Scientist: The target is a cupin type-2 domain-containing protein from Nitrobacteraceae.
Target sequence: MMKKTIFGLSLAVLGLGAALAQQPAIKRTMLQKTDFPDGYAIVEAIAEITAGGAAGRHTHPGVETSYILEGEAELIIEGQPDRHLKAGDSFQIPAGVVHDAKVHGDKNLKVLGVYVVDKTKPLASPAP
Starting binder sequence: QGISEQQMQQFMQQLEEDAEFNPENRLAHFAEHLKIVKKYAKGEKKYDKYIKMLEEKLKELEKQ

This is the structural model for those sequences.
Amino acid sequence: MMKKTIFGLSLAVLGLGAALAQQPAIKRTMLQKTDFPDGYAIVEAIAEITAGGAAGRHTHPGVETSYILEGEAELIIEGQPDRHLKAGDSFQIPAGVVHDAKVHGDKNLKVLGVYVVDKTKPLASPAP
Amino acid sequence: QGISEQQMQQFMQQLEEDAEFNPENRLAHFAEHLKIVKKYAKGEKKYDKYIKMLEEKLKELEKQ
Repeated sequence: MMKKTIFGLSLAVLGLGAALAQQPAIKRTMLQKTDFPDGYAIVEAIAEITAGGAAGRHTHPGVETSYILEGEAELIIEGQPDRHLKAGDSFQIPAGVVHDAKVHGDKNLKVLGVYVVDKTKPLASPAP
Repeated sequence: QGISEQQMQQFMQQLEEDAEFNPENRLAHFAEHLKIVKKYAKGEKKYDKYIKMLEEKLKELEKQ
């Protein structure tokens, strides 16, 4: 699976300072989608979160099961103790549970995420 | 309390990207996002532009 070229091109060529100031902290690159079971989709994506940034508090309309490819983060799941995770670690987020990932250290966080979600709802929704 | 403007902008972008990846459910996704934004905005005027953008997008999608 290839990342969107447009994002990388914008960073490399034009107005680097301005482009970085406008760039969101998290970018998801969608890799695979398969409708299963009925009413749901299995979505695979790469989430990249900039060093010093965070995913932002959010929910998914289903279960996330994920693996950290690069970097380190504090994983904050409502109702659970915070966890420090790094490359090689995996985690799961229960359906509908508010969570966040705050990047730790100098590397961007890169996560392979697999989501089994209600296909009629957005993959991620903001939470307070 | 509530959703910050930075969160609103970030999730609006993610909504657009998700809709491109899952086009057959685009209408439902925007409708659900509008519902969520209204729930957390609680009538505060600073979110009015996002609500308007979502309502206009929904009208556009309903014509397809």
The structures here are computer models, and every binding outcome is likewise an estimate computed from predicted interfaces; nothing has been measured. The first step is H29E, in the binder's helix 2. What happens?

Colleague: H29E is predicted to diminish binding greatly, so H29 stays. In the starting design, H29's side chain hydrogen-bonds to the backbone of the target's K119 and K121 and lies against T120, K121 and P122. With E29, the model finds no placement it trusts, so there are no new contacts to compare. Charge alone would have favored an acid beside two lysines, so the contacts leave this result unexplained.

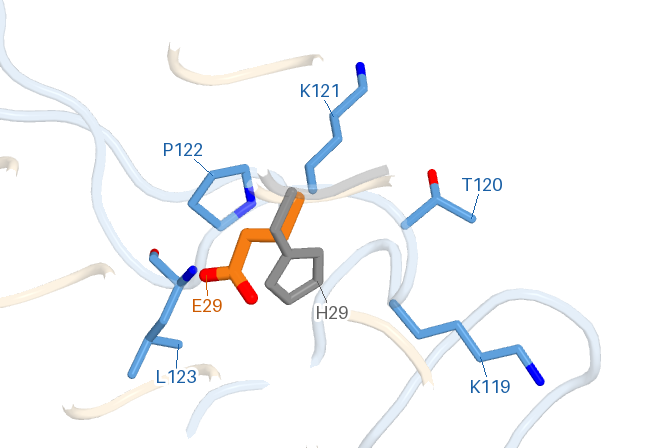
H29E in close-up, with the old side chain gray, the new one orange and the target's K119, T120, K121, P122 and L123 blue. Throughout, dashed lines are the polar contacts of just the one model drawn; only those that persist from model to model count as bonds in the text.

Scientist: Next come two mutations together: N22T, in the loop between the helices, and I36L, in helix 2. How does the pair do?

Colleague: Predicted affinity decreases sharply, and neither mutation is kept. N22 had been resting on the target's K33, and I36 on P126. The variant has no reliable pose, so what T22 and L36 would touch is unknown. Both changes are modest in size, and with the two made at once, the drop can't be assigned to either.

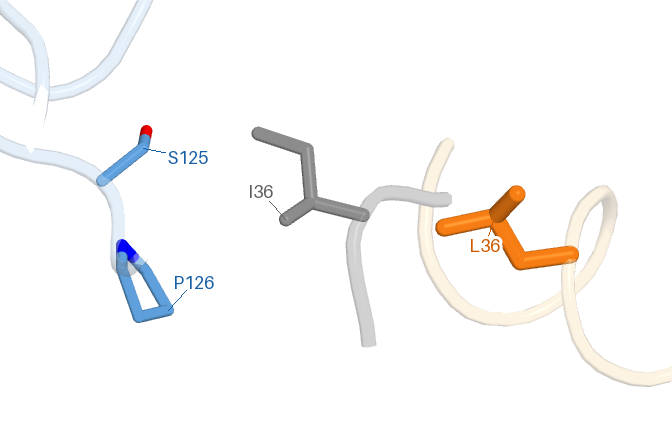
I36L in close-up, near the target's S125 and P126.

Scientist: Back to position 29 with H29K. Does a basic residue work beside those target lysines?

Colleague: It is predicted to boost binding, and K29 enters the working design. H29's side-chain hydrogen bonds to the backbone of K119 and K121 give way to one from K29's side chain to the backbone of K121. K29 also pairs backbone to backbone with T120 and still lies along K121. Placing a lysine near K121 brings like charges together, so simple electrostatics doesn't account for the gain, and the contact list offers no clear reason either.

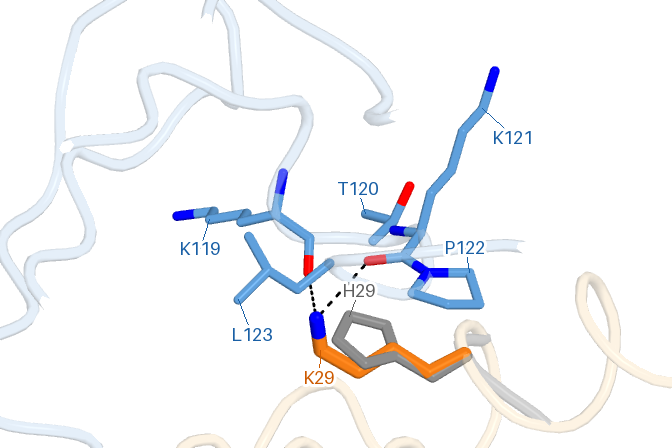
H29K in close-up, with the target's K119, T120, K121, P122 and L123.

Scientist: The next step pairs L15M in helix 1 with A28Q at the start of helix 2. What do the predictions say?

Colleague: Binding is predicted to diminish by a large margin, so L15 and A28 remain. L15 sits against the target's P122, and A28 against T120. Once both are replaced, the modelled complex is too uncertain to read. Q28 is larger and more polar than alanine, while M15 is still apolar, but nothing here separates their effects.

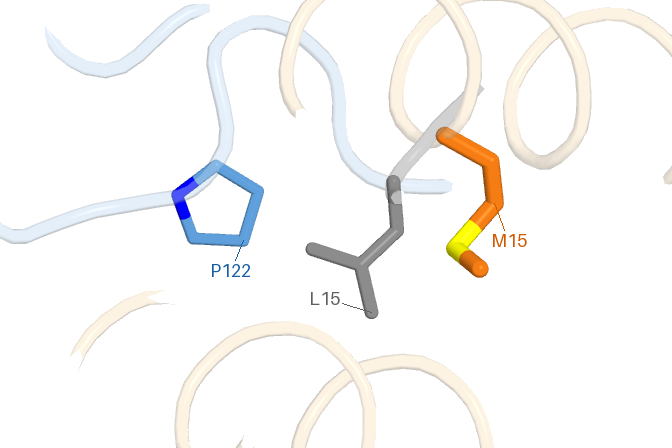
L15M in close-up, beside the target's P122.

Scientist: Now A28N together with Y40E, which is near the end of helix 2?

Colleague: Again the predicted affinity decreases a great deal, and the working design is unchanged. A28 had contacted T120, and Y40 had contacted P128 near the target's C-terminus. No dependable pose comes back for N28 and E40. Swapping an aromatic ring for a charge beside a proline is a plausible cost, though A28N could be responsible instead, or as well.

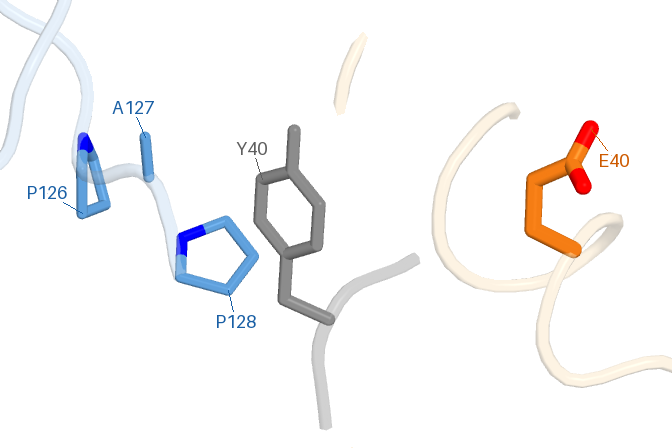
Y40E in close-up, with the target's P126, A127 and P128.

Scientist: Position 28 comes up once more, this time as A28P, along with N22D in the loop. And this pair?

Colleague: This one is predicted to boost binding, and both mutations are carried forward. D22 keeps N22's contact with the target's K33 and adds a salt bridge to it, an acid meeting a base. P28 holds the same contact with T120 that A28 had. Nearby, K29 picks up P122 but loses its side-chain hydrogen bond to the backbone of K121, and N25 lets go of T120. The salt bridge probably helps, but the pair was never split, so P28 may matter too.

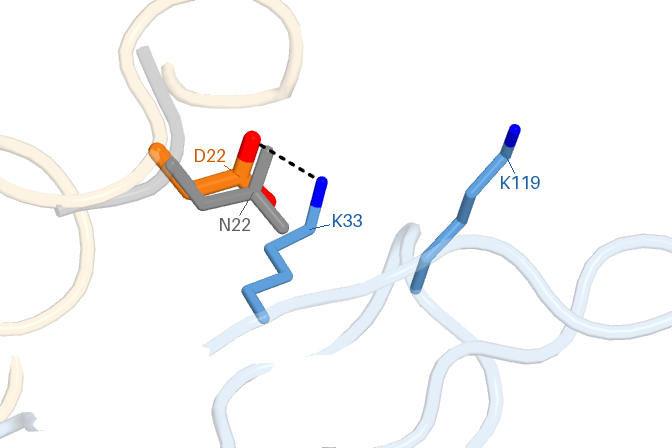
N22D in close-up, with the target's K33 and K119.

Scientist: On to helix 1 with F11I. Can a smaller apolar residue replace the phenylalanine?

Colleague: Not according to the model: F11I is predicted to diminish binding severely, and F11 is retained. F11 touches four target residues, H58, A124, S125 and P126, whereas I11 reaches only P126. Elsewhere, Q10 gains a hydrogen bond to the backbone of A25, and I3 loses P128. The likely reason is that isoleucine is too small to cover the surface the phenyl ring covers.

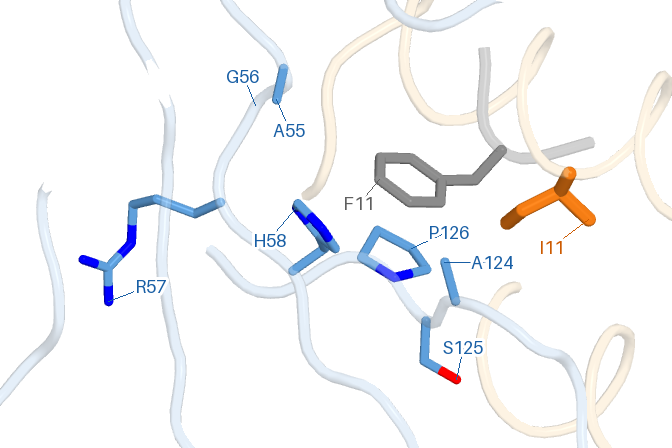
F11I in close-up, around the target's A55, G56, R57, H58, A124, S125 and P126.

Scientist: What about K29H, which returns position 29 to histidine now that D22 and P28 are in place?

Colleague: Predicted affinity decreases, though not as drastically as with F11I, and K29 stays. H29 recovers its side-chain hydrogen bonds to the backbone of K119 and K121 and lies against T120, K121 and P122. That is more contact at this position than K29 makes. Losses appear elsewhere, between I3 and A127 and between N25 and K119. They may contribute, but the contacts don't settle it. What can be said is that lysine is preferred to histidine in both backgrounds.

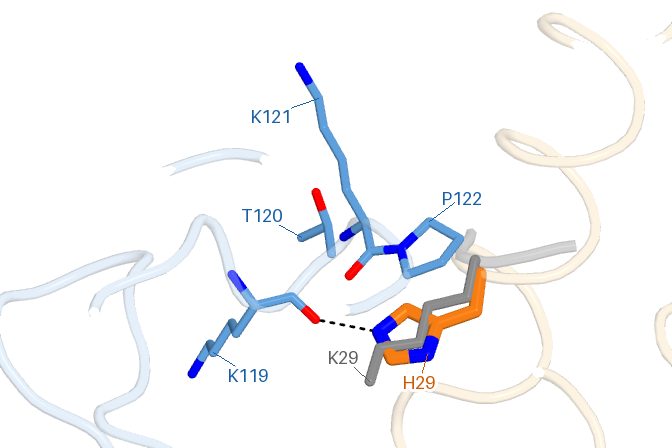
K29H in close-up, with the target's K119, T120, K121 and P122.

Scientist: Then D18S, in helix 1?

Colleague: D18S is predicted to diminish binding heavily, so D18 remains. The side chain of D18 hydrogen-bonds to the backbone of the target's L123. Serine is also polar, but it is shorter and uncharged, and may not replace that bond. This is only an inference, because the S18 variant has no trustworthy pose.

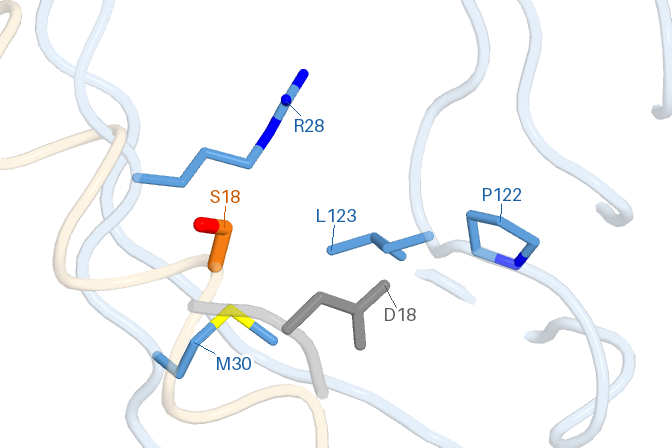
D18S in close-up, near the target's R28, M30, P122 and L123.

Scientist: If isoleucine is too small at position 11, how does the larger F11W fare?

Colleague: It also fares badly: predicted affinity decreases steeply, and F11 is kept. W11 touches the same four residues as F11, H58, A124, S125 and P126, so its own contacts don't reveal the problem. The whole pose shifts, however. I3 loses A127 and P128, and Q7 loses its hydrogen bond to the backbone of A127, while Y40 gains P126 and A127. Perhaps the bulkier indole pushes the binder out of its better placement.

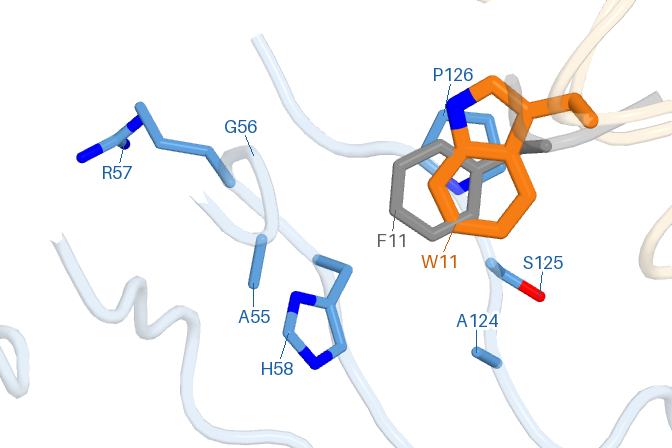
F11W in close-up, around the target's A55, G56, R57, H58, A124, S125 and P126.

Scientist: Next, E24F in the loop is combined with Y40L in helix 2. Does that help?

Colleague: No, the pair is predicted to diminish binding strongly, and the working design stands. E24 makes only slight contact with the target's K33, while Y40 rests on P128. The model can't place F24 and L40 with confidence. Leucine is apolar but lacks tyrosine's ring, which might matter beside a proline, yet E24F could equally be the cause.

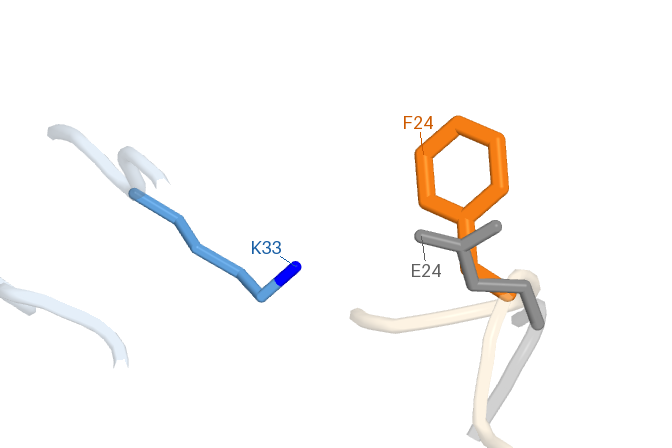
E24F in close-up, beside the target's K33.

Scientist: And E24R with N25D, neighbors in that loop?

Colleague: Predicted affinity decreases markedly once more, and neither change is adopted. E24 is lightly in touch with K33, and N25 sits against K119. R24 would put a positive charge near K33, a plausible source of repulsion. The pose is unreliable, though, and N25D was changed at the same time, so that remains a guess.

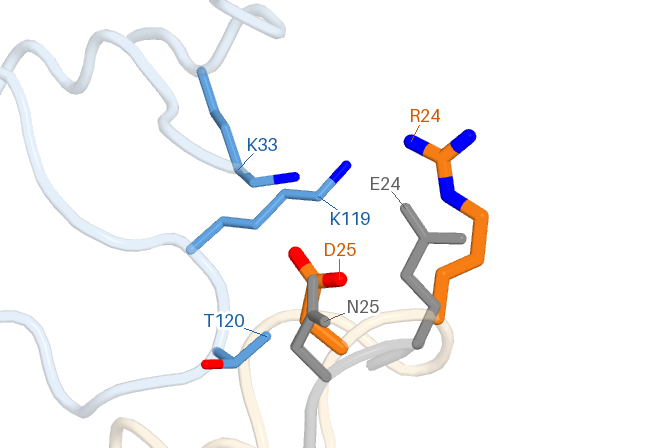
E24R and N25D in close-up, with the target's K33, K119 and T120.

Scientist: At the binder's N-terminal end, what does I3F do?

Colleague: Essentially nothing: predicted binding holds level, and the working design keeps I3. Both side chains lie against the target's P126, A127 and P128. Since both are apolar and meet the same residues, this spot seems to tolerate either.

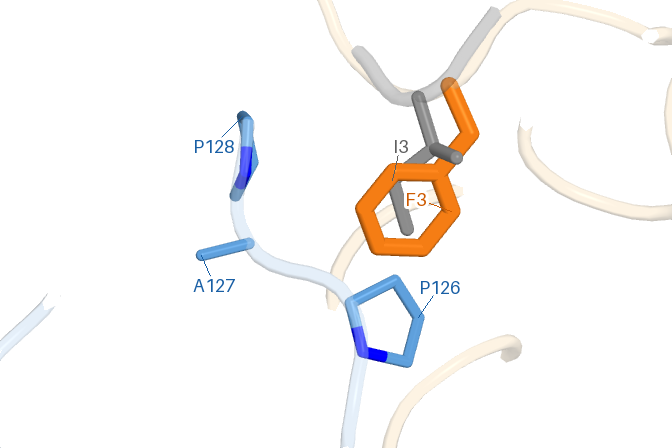
I3F in close-up, with the target's P126, A127 and P128.

Scientist: How about Q14D in helix 1, facing the target's R28?

Colleague: Predicted affinity is about the same, so Q14 stays. Its hydrogen bond to R28 becomes a salt bridge from D14. On paper that looks like an improvement, but the prediction gives it no credit, and the contacts don't show why.

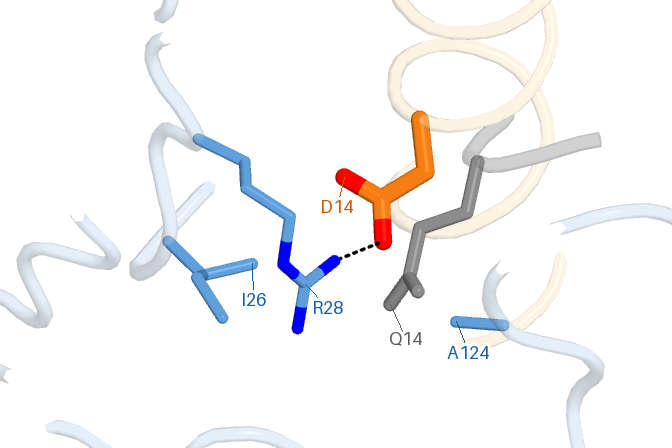
Q14D in close-up, with the target's I26, R28 and A124.

Scientist: Now H33Y, in helix 2?

Colleague: H33Y is predicted to boost binding, and Y33 joins the working design. H33 had met the target's P126; Y33 meets P122 instead, and the pose shifts. F11 gains P122 but gives up H58 and A124. Q10 gains a hydrogen bond to the backbone of A25, and Q14 exchanges its bond with R28 for one to the backbone of A124. A larger aromatic ring suits a proline surface, which may be part of the gain.

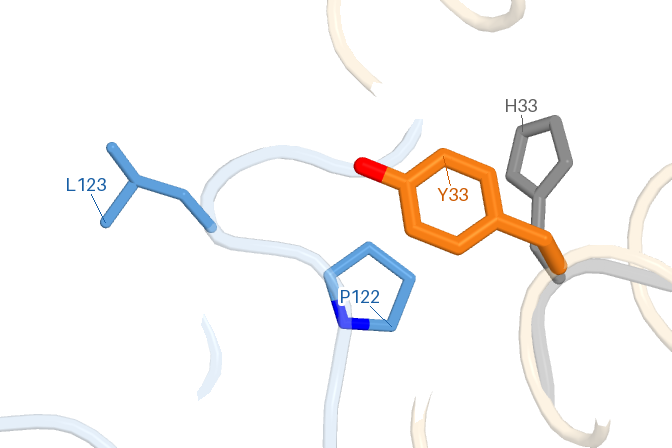
H33Y in close-up, with the target's P122 and L123.

Scientist: Then Q14N and E24Q together?

Colleague: The pair is predicted to boost binding, and both go into the working design. N14 has only faint contact with I26 and A124, where Q14 had a hydrogen bond to the backbone of A124. Q24 lies close to the target's D35 without the like charge E24 placed there. The pose moves again: Q10 gains a hydrogen bond to the backbone of I26 but loses the one to A55, and D18 now also touches L123. Removing the repulsion near D35 is a reasonable explanation, but the two mutations weren't tested apart.

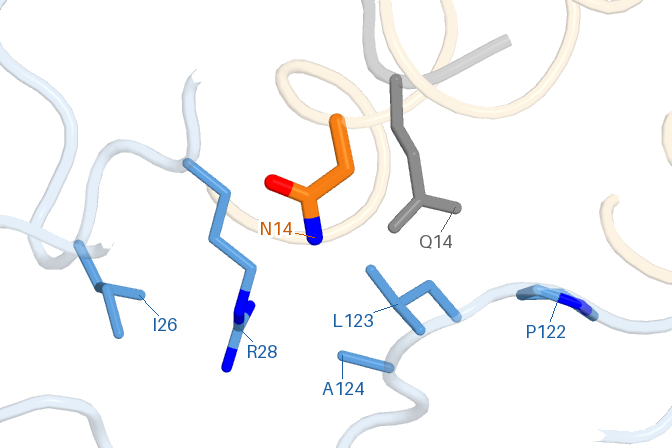
Q14N in close-up, with the target's I26, R28, P122, L123 and A124.

Scientist: That is the last step. Which design comes out best overall?

Colleague: The working design as it now stands, with Q14N, N22D, E24Q, A28P, H29K and H33Y. Its interface is modelled with confidence, and its predicted binding is far better than the starting design's.
Final binder sequence: QGISEQQMQQFMQNLEEDAEFDPQNRLPKFAEYLKIVKKYAKGEKKYDKYIKMLEEKLKELEKQ

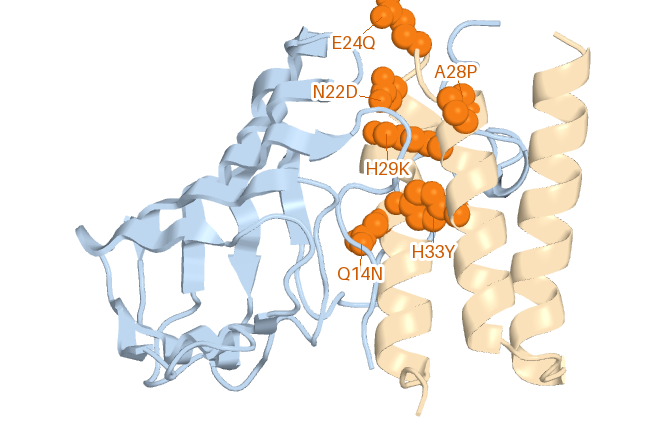
The whole final complex, with the target pale blue, the binder pale orange and the side chains that differ from the start as orange spheres.

Scientist: So what does this target want from a binder?

Colleague: The predictions favor an apolar, partly aromatic face against the target's proline-rich C-terminal stretch, P122 to P128. F11 is the clearest case: isoleucine and tryptophan, each tested alone, both cost a great deal, so phenylalanine's size seems to matter. I3, L15, Y33, I36 and Y40 belong to the same face. Position 3 accepts isoleucine or phenylalanine, and Y33 is favored over histidine. Replacements at 15, 36 and 40 failed only in company, so caution there is sensible rather than proven.

Polar side chains should meet exposed target backbone: D18 at L123, where serine fails, and Q7 and Q10 at their own sites. In the loop, an acid at 22 suits K33, while at 24 a neutral glutamine near D35 looks better than glutamate, though both came in with partners. At 29, lysine is favored, histidine is weaker and glutamate should be avoided, even with target lysines nearby. At 28, proline arrived in a successful pair, while glutamine and asparagine appeared only in failed ones. Position 14 is forgiving: aspartate changes nothing, and asparagine sits in the best design. The broader lesson is that an added contact or salt bridge doesn't guarantee a better prediction, so each change has to be judged by the whole pose.